The target was a RiboL-PSP-HEPN domain-containing protein from Gammaproteobacteria, possibly represented here by a single domain.

Target sequence: MNQAQVIAKVIELLGGVEQLRINSDRSLQEINSKWHQHTEIIGRVLRAHLFVEHYMAGYLVSSSSSTSRKKADKLTFAQKVDLVEKANEPQLEEFLAGIRCLNRIRNDIAHNLAIELTLDSIKDIAETKLFVALRRELAKPNEPCSQPISVIESFSKHVGVVFDSISDPNSLSKIFAKALAEQQT

The starting design was a 68-residue minibinder with two helices.

Starting sequence: MSKKKKKKKKKLKKLADKFIMLSSKLFALKSESEESGESSKKTNEKIEEIESEMDRIKSIFEEVLNSD

Predicted complex (target, then binder):
């Protein structure tokens, strides 16, 4: 079979010259779509991670005499979470597993473009009790969005609010924690 | 712990949790308004309603905290 016969046979199998052009255009659109989708998801996870780290650092600086802004800037995300855990804040305890999950997701994305996010892979985020209650309240009268990236973003925004709220020495959360400590004496 | 102390502690915790939940709702509303570029009368009324509820919860919390 000569070259021209092979080319004619390939075109026939693909449904002719018209279909070959259509197939090529669709393939290029699919490649471009994947490029944009992966870039968007990476950026949204990195933004969520940065947002949580920012407020966590602010909490540590405001709540600990041993943590300066300079020291906080040198700590890793994981090291900050360890310090938050040692602080034993009642309002944060439930969120620690989800915060560590966010850090794992961010690290995985940094090394693997093809990461698939599922509700199961983010269960420590998605099943945080107080966050589940918030998501239901925000979505009313509808059901909460179940897209993993949207759940990650909502969790990160709420955790930022929690850190910000408890960083204020006059906040209800701080007054609550102080009142509980005094009741134990 | 006395029964009265346990009830007071439980009520104070519920008030603090509600305050933080309202703070998150307020943040979500303000974020949605900025993304859409719309500042509607309905959204501003919702924001004011939430801020009033947060002030009321703060007052109740202080009253409960200082009660015997």

The site was largely helical, running from the target's A133 to L138, past H158 and V161, to the stretch from L172 to L180. The binder's first helix lay along it, and the second reached the target's L172, I175 and F176. All structures and binding outcomes were computed by structure prediction, and none was measured.

The first mutant was K7E+K9L+M21I. The binder's K7 had no lasting target contact, while K9 rested on the target's L180 and M21 on its A133. This binder was predicted to outbind the starting design by a wide margin. E7 remained free, but L9 met F176, A179, L180 and Q183, and I21 met L130, L134 and E137. Better nonpolar cover of both patches probably outweighed the contacts lost at the binder's I20 and A28, although no change was tested alone. All three were carried forward.

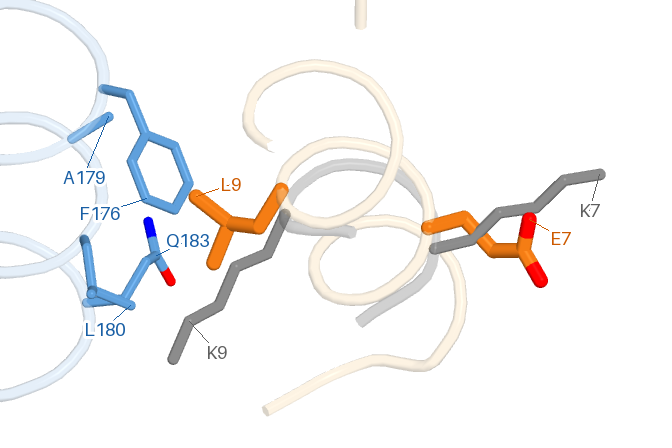
K9L and K7E are shown near the target's F176, A179, L180 and Q183, with old side chains gray, new ones orange and target residues blue. Dashes in these pictures mark polar contacts in a single prediction; a bond that most other predictions lack is treated as absent in the text.

In A16L+D17Y+L65K, the replaced residues had touched the target's L172, L130 and I175, respectively. The predicted association was strongly disfavored relative to the best design so far. L16 reached Q91, L172, S173 and F176, while Y17 and K65 kept their predecessors' partners. The contacts did not explain the loss, though a charge beside I175 or a bulky ring beside L130 may have been costly.

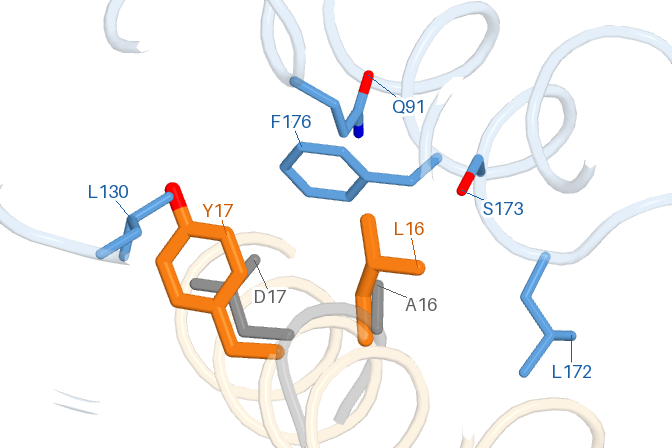
A16L and D17Y are shown with the target's Q91, L130, L172, S173 and F176.

M1W+I21R+F61Y altered M1, which touched the target's Q183, I21, which lay against L130, L134 and E137, and F61, which sat on L172, I175 and F176. Predicted affinity was far lower than for the best design so far. The mutant could not be placed reliably, so its contacts were unknown. A charge at position 21 and a hydroxyl at 61 could each have been hard to bury among nonpolar side chains.

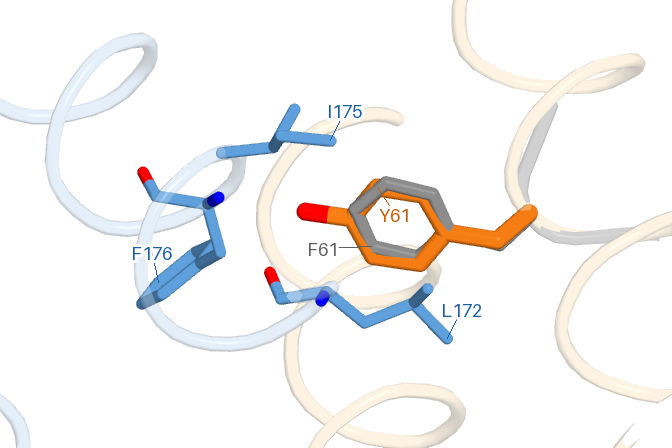
F61Y is shown by the target's L172, I175 and F176, with the mutant laid onto the earlier pose.

M1F+S24Y+F27N again replaced M1, along with S24, which touched the target's L134 and hydrogen-bonded to H158, and F27, which met F51, K157 and V161. This binder was predicted to underperform the best design so far severely. Its position on the target was uncertain. Tyrosine may have crowded the serine's space, and asparagine offered little of the phenylalanine's nonpolar surface.

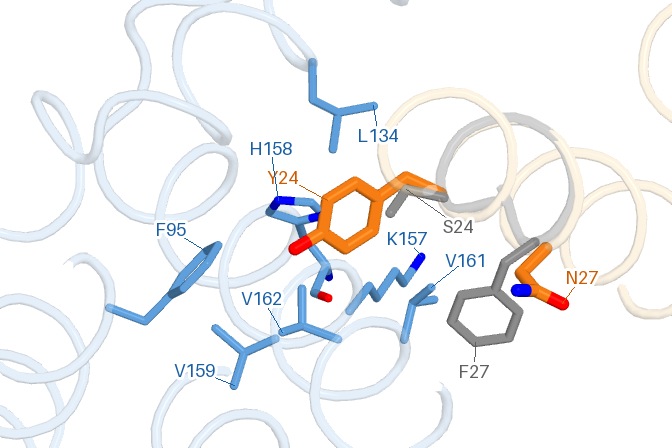
S24Y and F27N, laid onto the earlier pose, are shown with the target's L134, K157, H158 and V161.

K25F+F27G+F61Y changed both of those phenylalanines and K25, which touched the target's L138 and formed a salt bridge with E137. The modelled association was heavily disfavored relative to the best design so far. Again no dependable binding mode emerged. Glycine removed the ring at position 27 and could have weakened the helix, but F61Y had now featured in two large losses as well, leaving the cause unresolved.

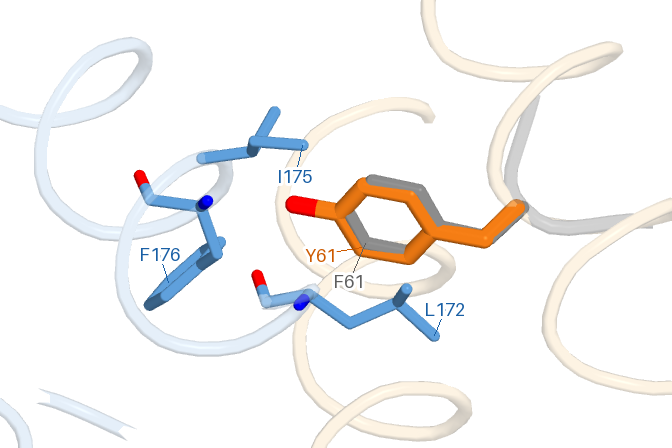
F61Y is shown beside the target's L172, I175 and F176 after overlay on the earlier pose.

In K5H+A16G+S24N, K5 had grazed the target's Q183, A16 had touched L172, and S24 had hydrogen-bonded to H158. Affinity, as predicted, fell far below that of the best design so far. The complex was too uncertain to assign contacts. Glycine may have destabilized the helix, or asparagine may have fitted poorly where serine had sat.

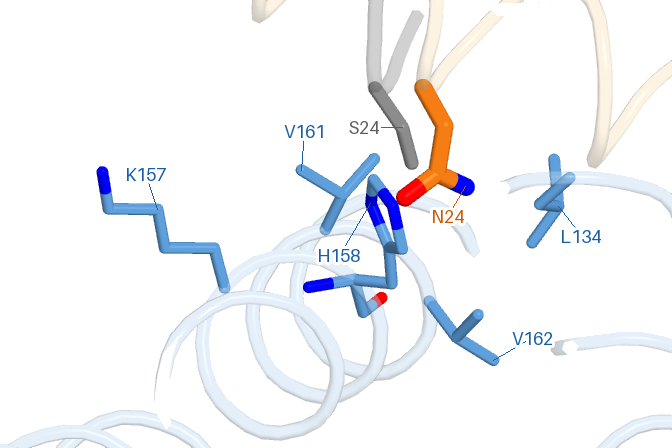
S24N is shown among the target's L134, K157, H158, V161 and V162.

A28I replaced an alanine that only brushed the target's L138. The binder with this change was predicted to outbind the best design so far by a large margin. I28 lay against L138, S154 and K157, while the binder's S31 gained a hydrogen bond to K157, K25 gained one to the E137 backbone, and I21 reached A133. The larger nonpolar side chain probably filled a gap and seated the helix more closely. The gain belonged to this change alone, and it was kept.

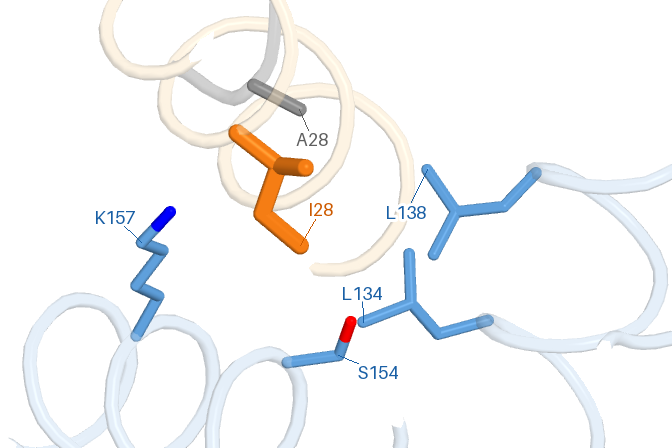
A28I is shown with the target's L134, L138, S154 and K157.

K13R+A16V+L22V changed residues that touched the target's F176, L172 and, marginally, E137, respectively. The computed association was on par with the best design so far, which stayed in place. R13 kept F176, V16 added S173 and F176, and V22 lost contact. Small gains may have been offset by losses at the binder's I21 and K25.

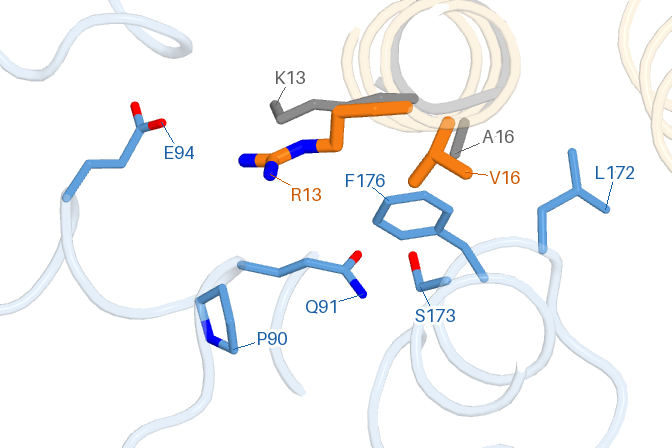
A16V and K13R are shown near the target's Q91, L172, S173 and F176.

A16L+K25M+S31T altered A16, beside the target's L172, K25, with its salt bridge and hydrogen bond to E137, and S31, hydrogen-bonded to K157. Predicted affinity was higher than for the best design so far. L16 covered L172, S173 and F176, M25 lay across L134, E137 and L138, and T31 retained the hydrogen bond. Added nonpolar contact plausibly compensated for the salt bridge, though the credit could not be divided. All three changes were carried forward, and the result suggested that A16L had not by itself caused the earlier loss.

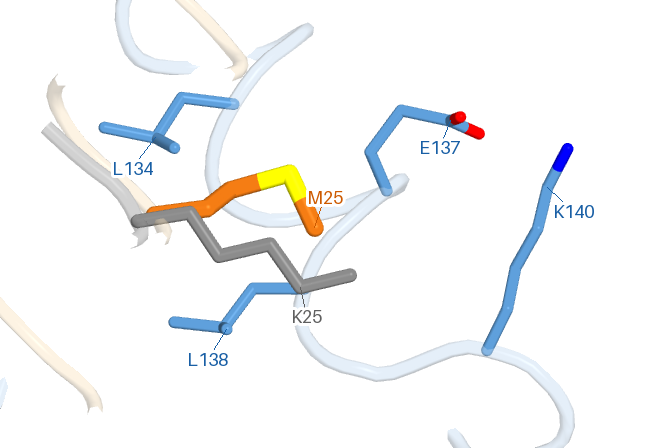
K25M is shown with the target's L134, E137, L138 and K140.

In K41P+N44K+K46R, only K46 had held a steady contact, a hydrogen bond to the backbone of the target's L138. This binder was predicted to match the best design so far and was not retained. R46 bonded to the backbones of both E137 and L138, while P41 and K44 stayed clear. An extra bond at an edge probably open to water may have been worth little.

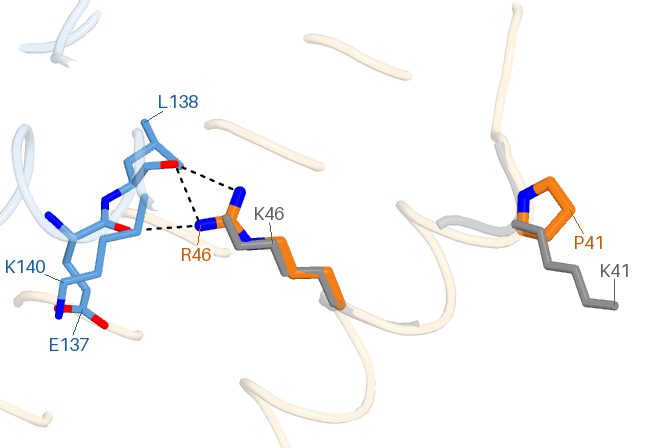
K46R and K41P are shown near the target's E137, L138 and K140.

K5R+L9I+K13R changed K5, against the target's Q183, L9, against A179, L180 and Q183, and K13, against F176. The predicted association was comparable to that of the best design so far. R5 only skimmed Q183, I9 added F176, and R13 kept its partner. These conservative changes apparently preserved the local chemistry.

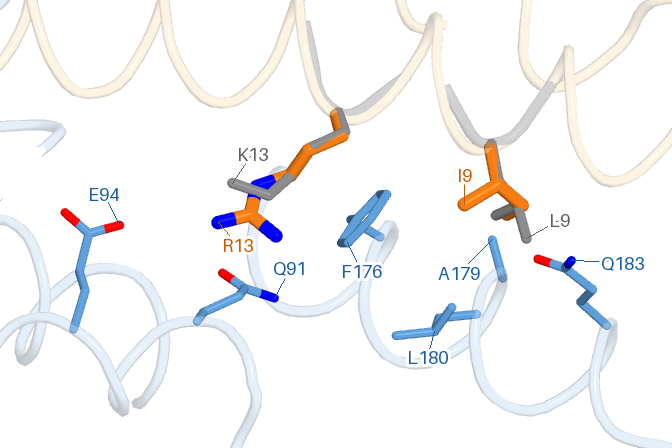
L9I and K13R are shown with the target's F176, A179, L180 and Q183.

K5Q+L16N+I60E replaced K5 at the target's Q183, L16 at L172, S173 and F176, and I60, which had no regular partner. Seemingly, the modelled affinity was the same as that of the best design so far. Q5 made faint contact and E60 none. N16 gave up F176 but hydrogen-bonded to Q91 and S173, suggesting that polar bonds could substitute for nonpolar contact here.

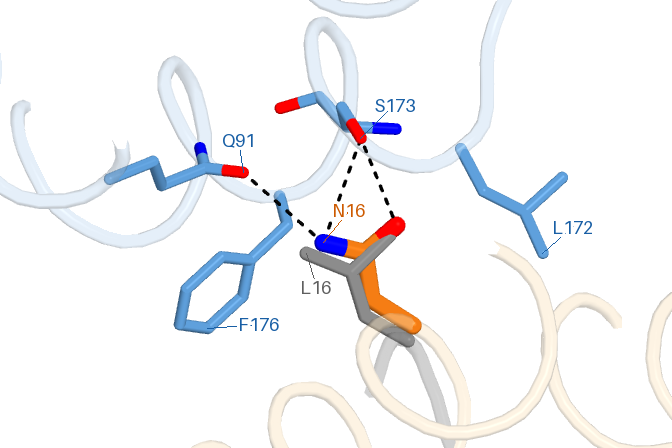
L16N is shown with the target's Q91, L172, S173 and F176.

L16M changed the same leucine, beside the target's L172, S173 and F176, on its own. This binder was expected to match the best design so far. M16 traded L172 for Q91, consistent with an accommodating position between polar and nonpolar surfaces.

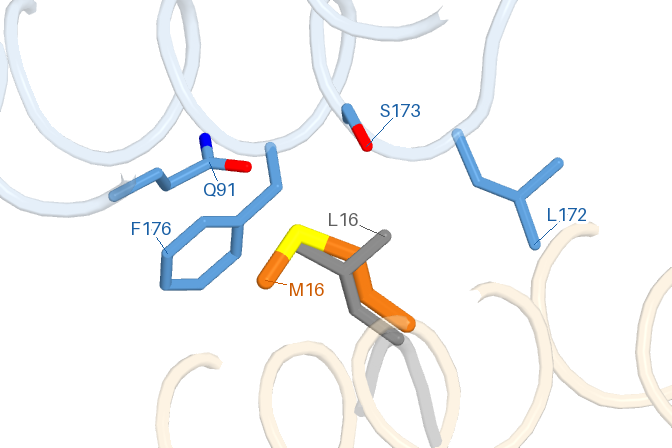
L16M is shown among the target's Q91, L172, S173 and F176.

K5E reversed the charge of a residue touching the target's Q183. The computed association was level with the best design so far. E5 still touched Q183, so charge seemed unimportant beside this neutral partner.

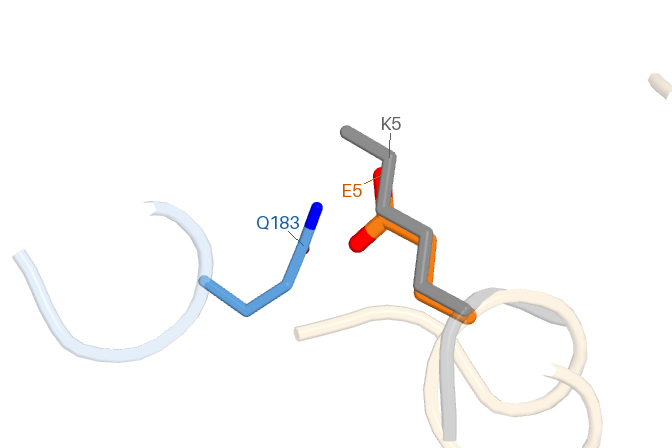
K5E is shown next to the target's Q183.

In K13M+F19L+L65A, the old residues had rested on the target's F176, L172 and I175, respectively. Predicted affinity was lower than for the best design so far. M13 kept F176, but L19 scarcely reached L172 and A65 lost I175. Neighbouring contacts made by the binder's K5, L9 and K58 also disappeared. The two smaller side chains probably left this nonpolar patch less well covered.

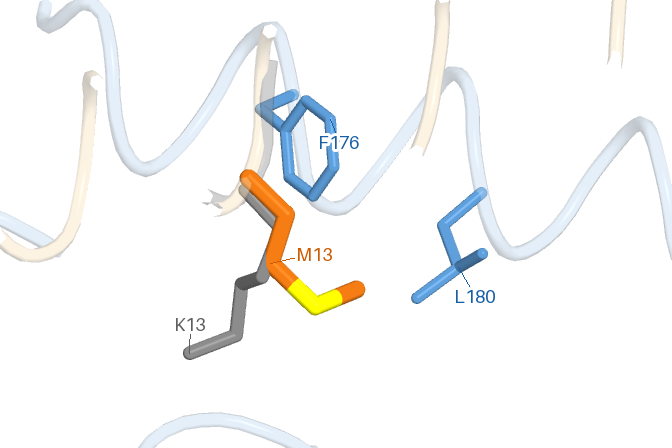
K13M is shown with the target's F176 and L180.

L29Y replaced a leucine touching the target's L138. The binder was predicted to perform like the best design so far. Y29 had the same partner, so the larger ring apparently found nothing more to engage.

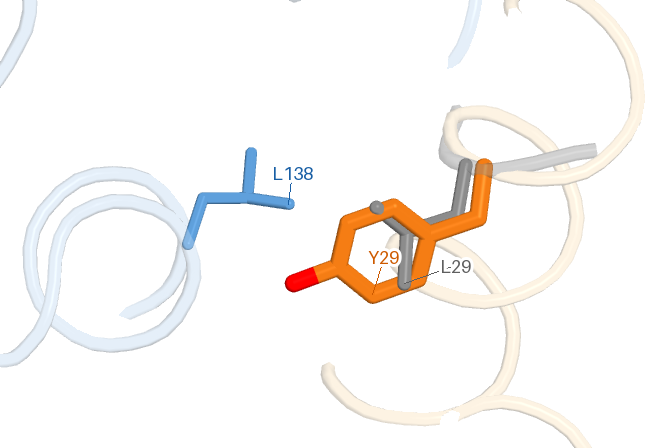
L29Y is shown beside the target's L138.

L9M altered the leucine against the target's A179, L180 and Q183. The modelled association was on par with the best design so far. M9 also reached F176, but, as with isoleucine, the extra reach seemed to add little to an already nonpolar contact.

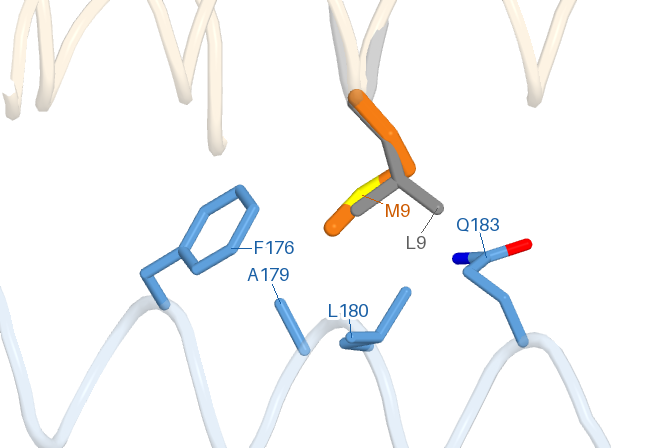
L9M is shown with the target's F176, A179, L180 and Q183.

The best design overall therefore carried K7E+K9L+A16L+M21I+K25M+A28I+S31T. It had a confidently modelled interface and was predicted to bind far better than the starting design.

Final sequence: MSKKKKEKLKKLKKLLDKFIILSSMLFILKTESEESGESSKKTNEKIEEIESEMDRIKSIFEEVLNSD

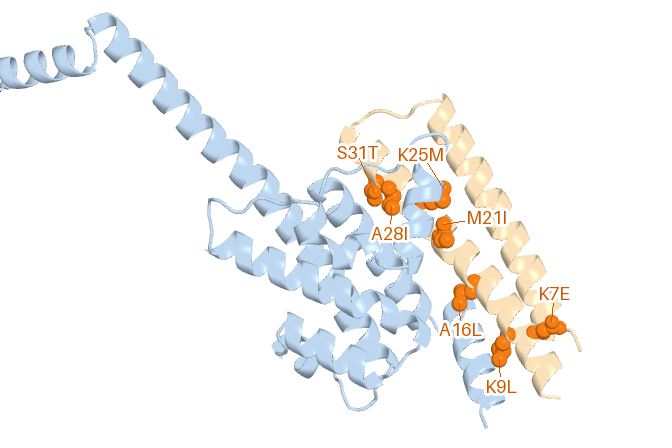
The final complex is shown with the target pale blue, the binder pale orange and side chains that differ from the start as orange spheres.

Taken together, the predictions favored nonpolar cover of two target patches. Around the target's L130, L134 and L138, the binder's I21, M25 and I28 supplied it, with the clearest evidence for isoleucine over alanine at position 28. From the target's L172 to L180, the favored binder offered a sizeable aliphatic residue at position 9, together with F19, F61 and L65. Between the patches, it kept the small S24 hydrogen-bonded to the target's H158, the aromatic F27 against F51, K157 and V161, and a hydroxyl at position 31 for K157. Binder positions 5, 16 and 29 tolerated some variety, but gained nothing from it.

The predictions argued against enlarging S24, losing the ring of F27, shrinking F19 and L65, placing glycine in the first helix, adding a charge at position 21 or 65, and putting tyrosine at 17 or 61. Each of these came with other changes, so none was established as harmful on its own.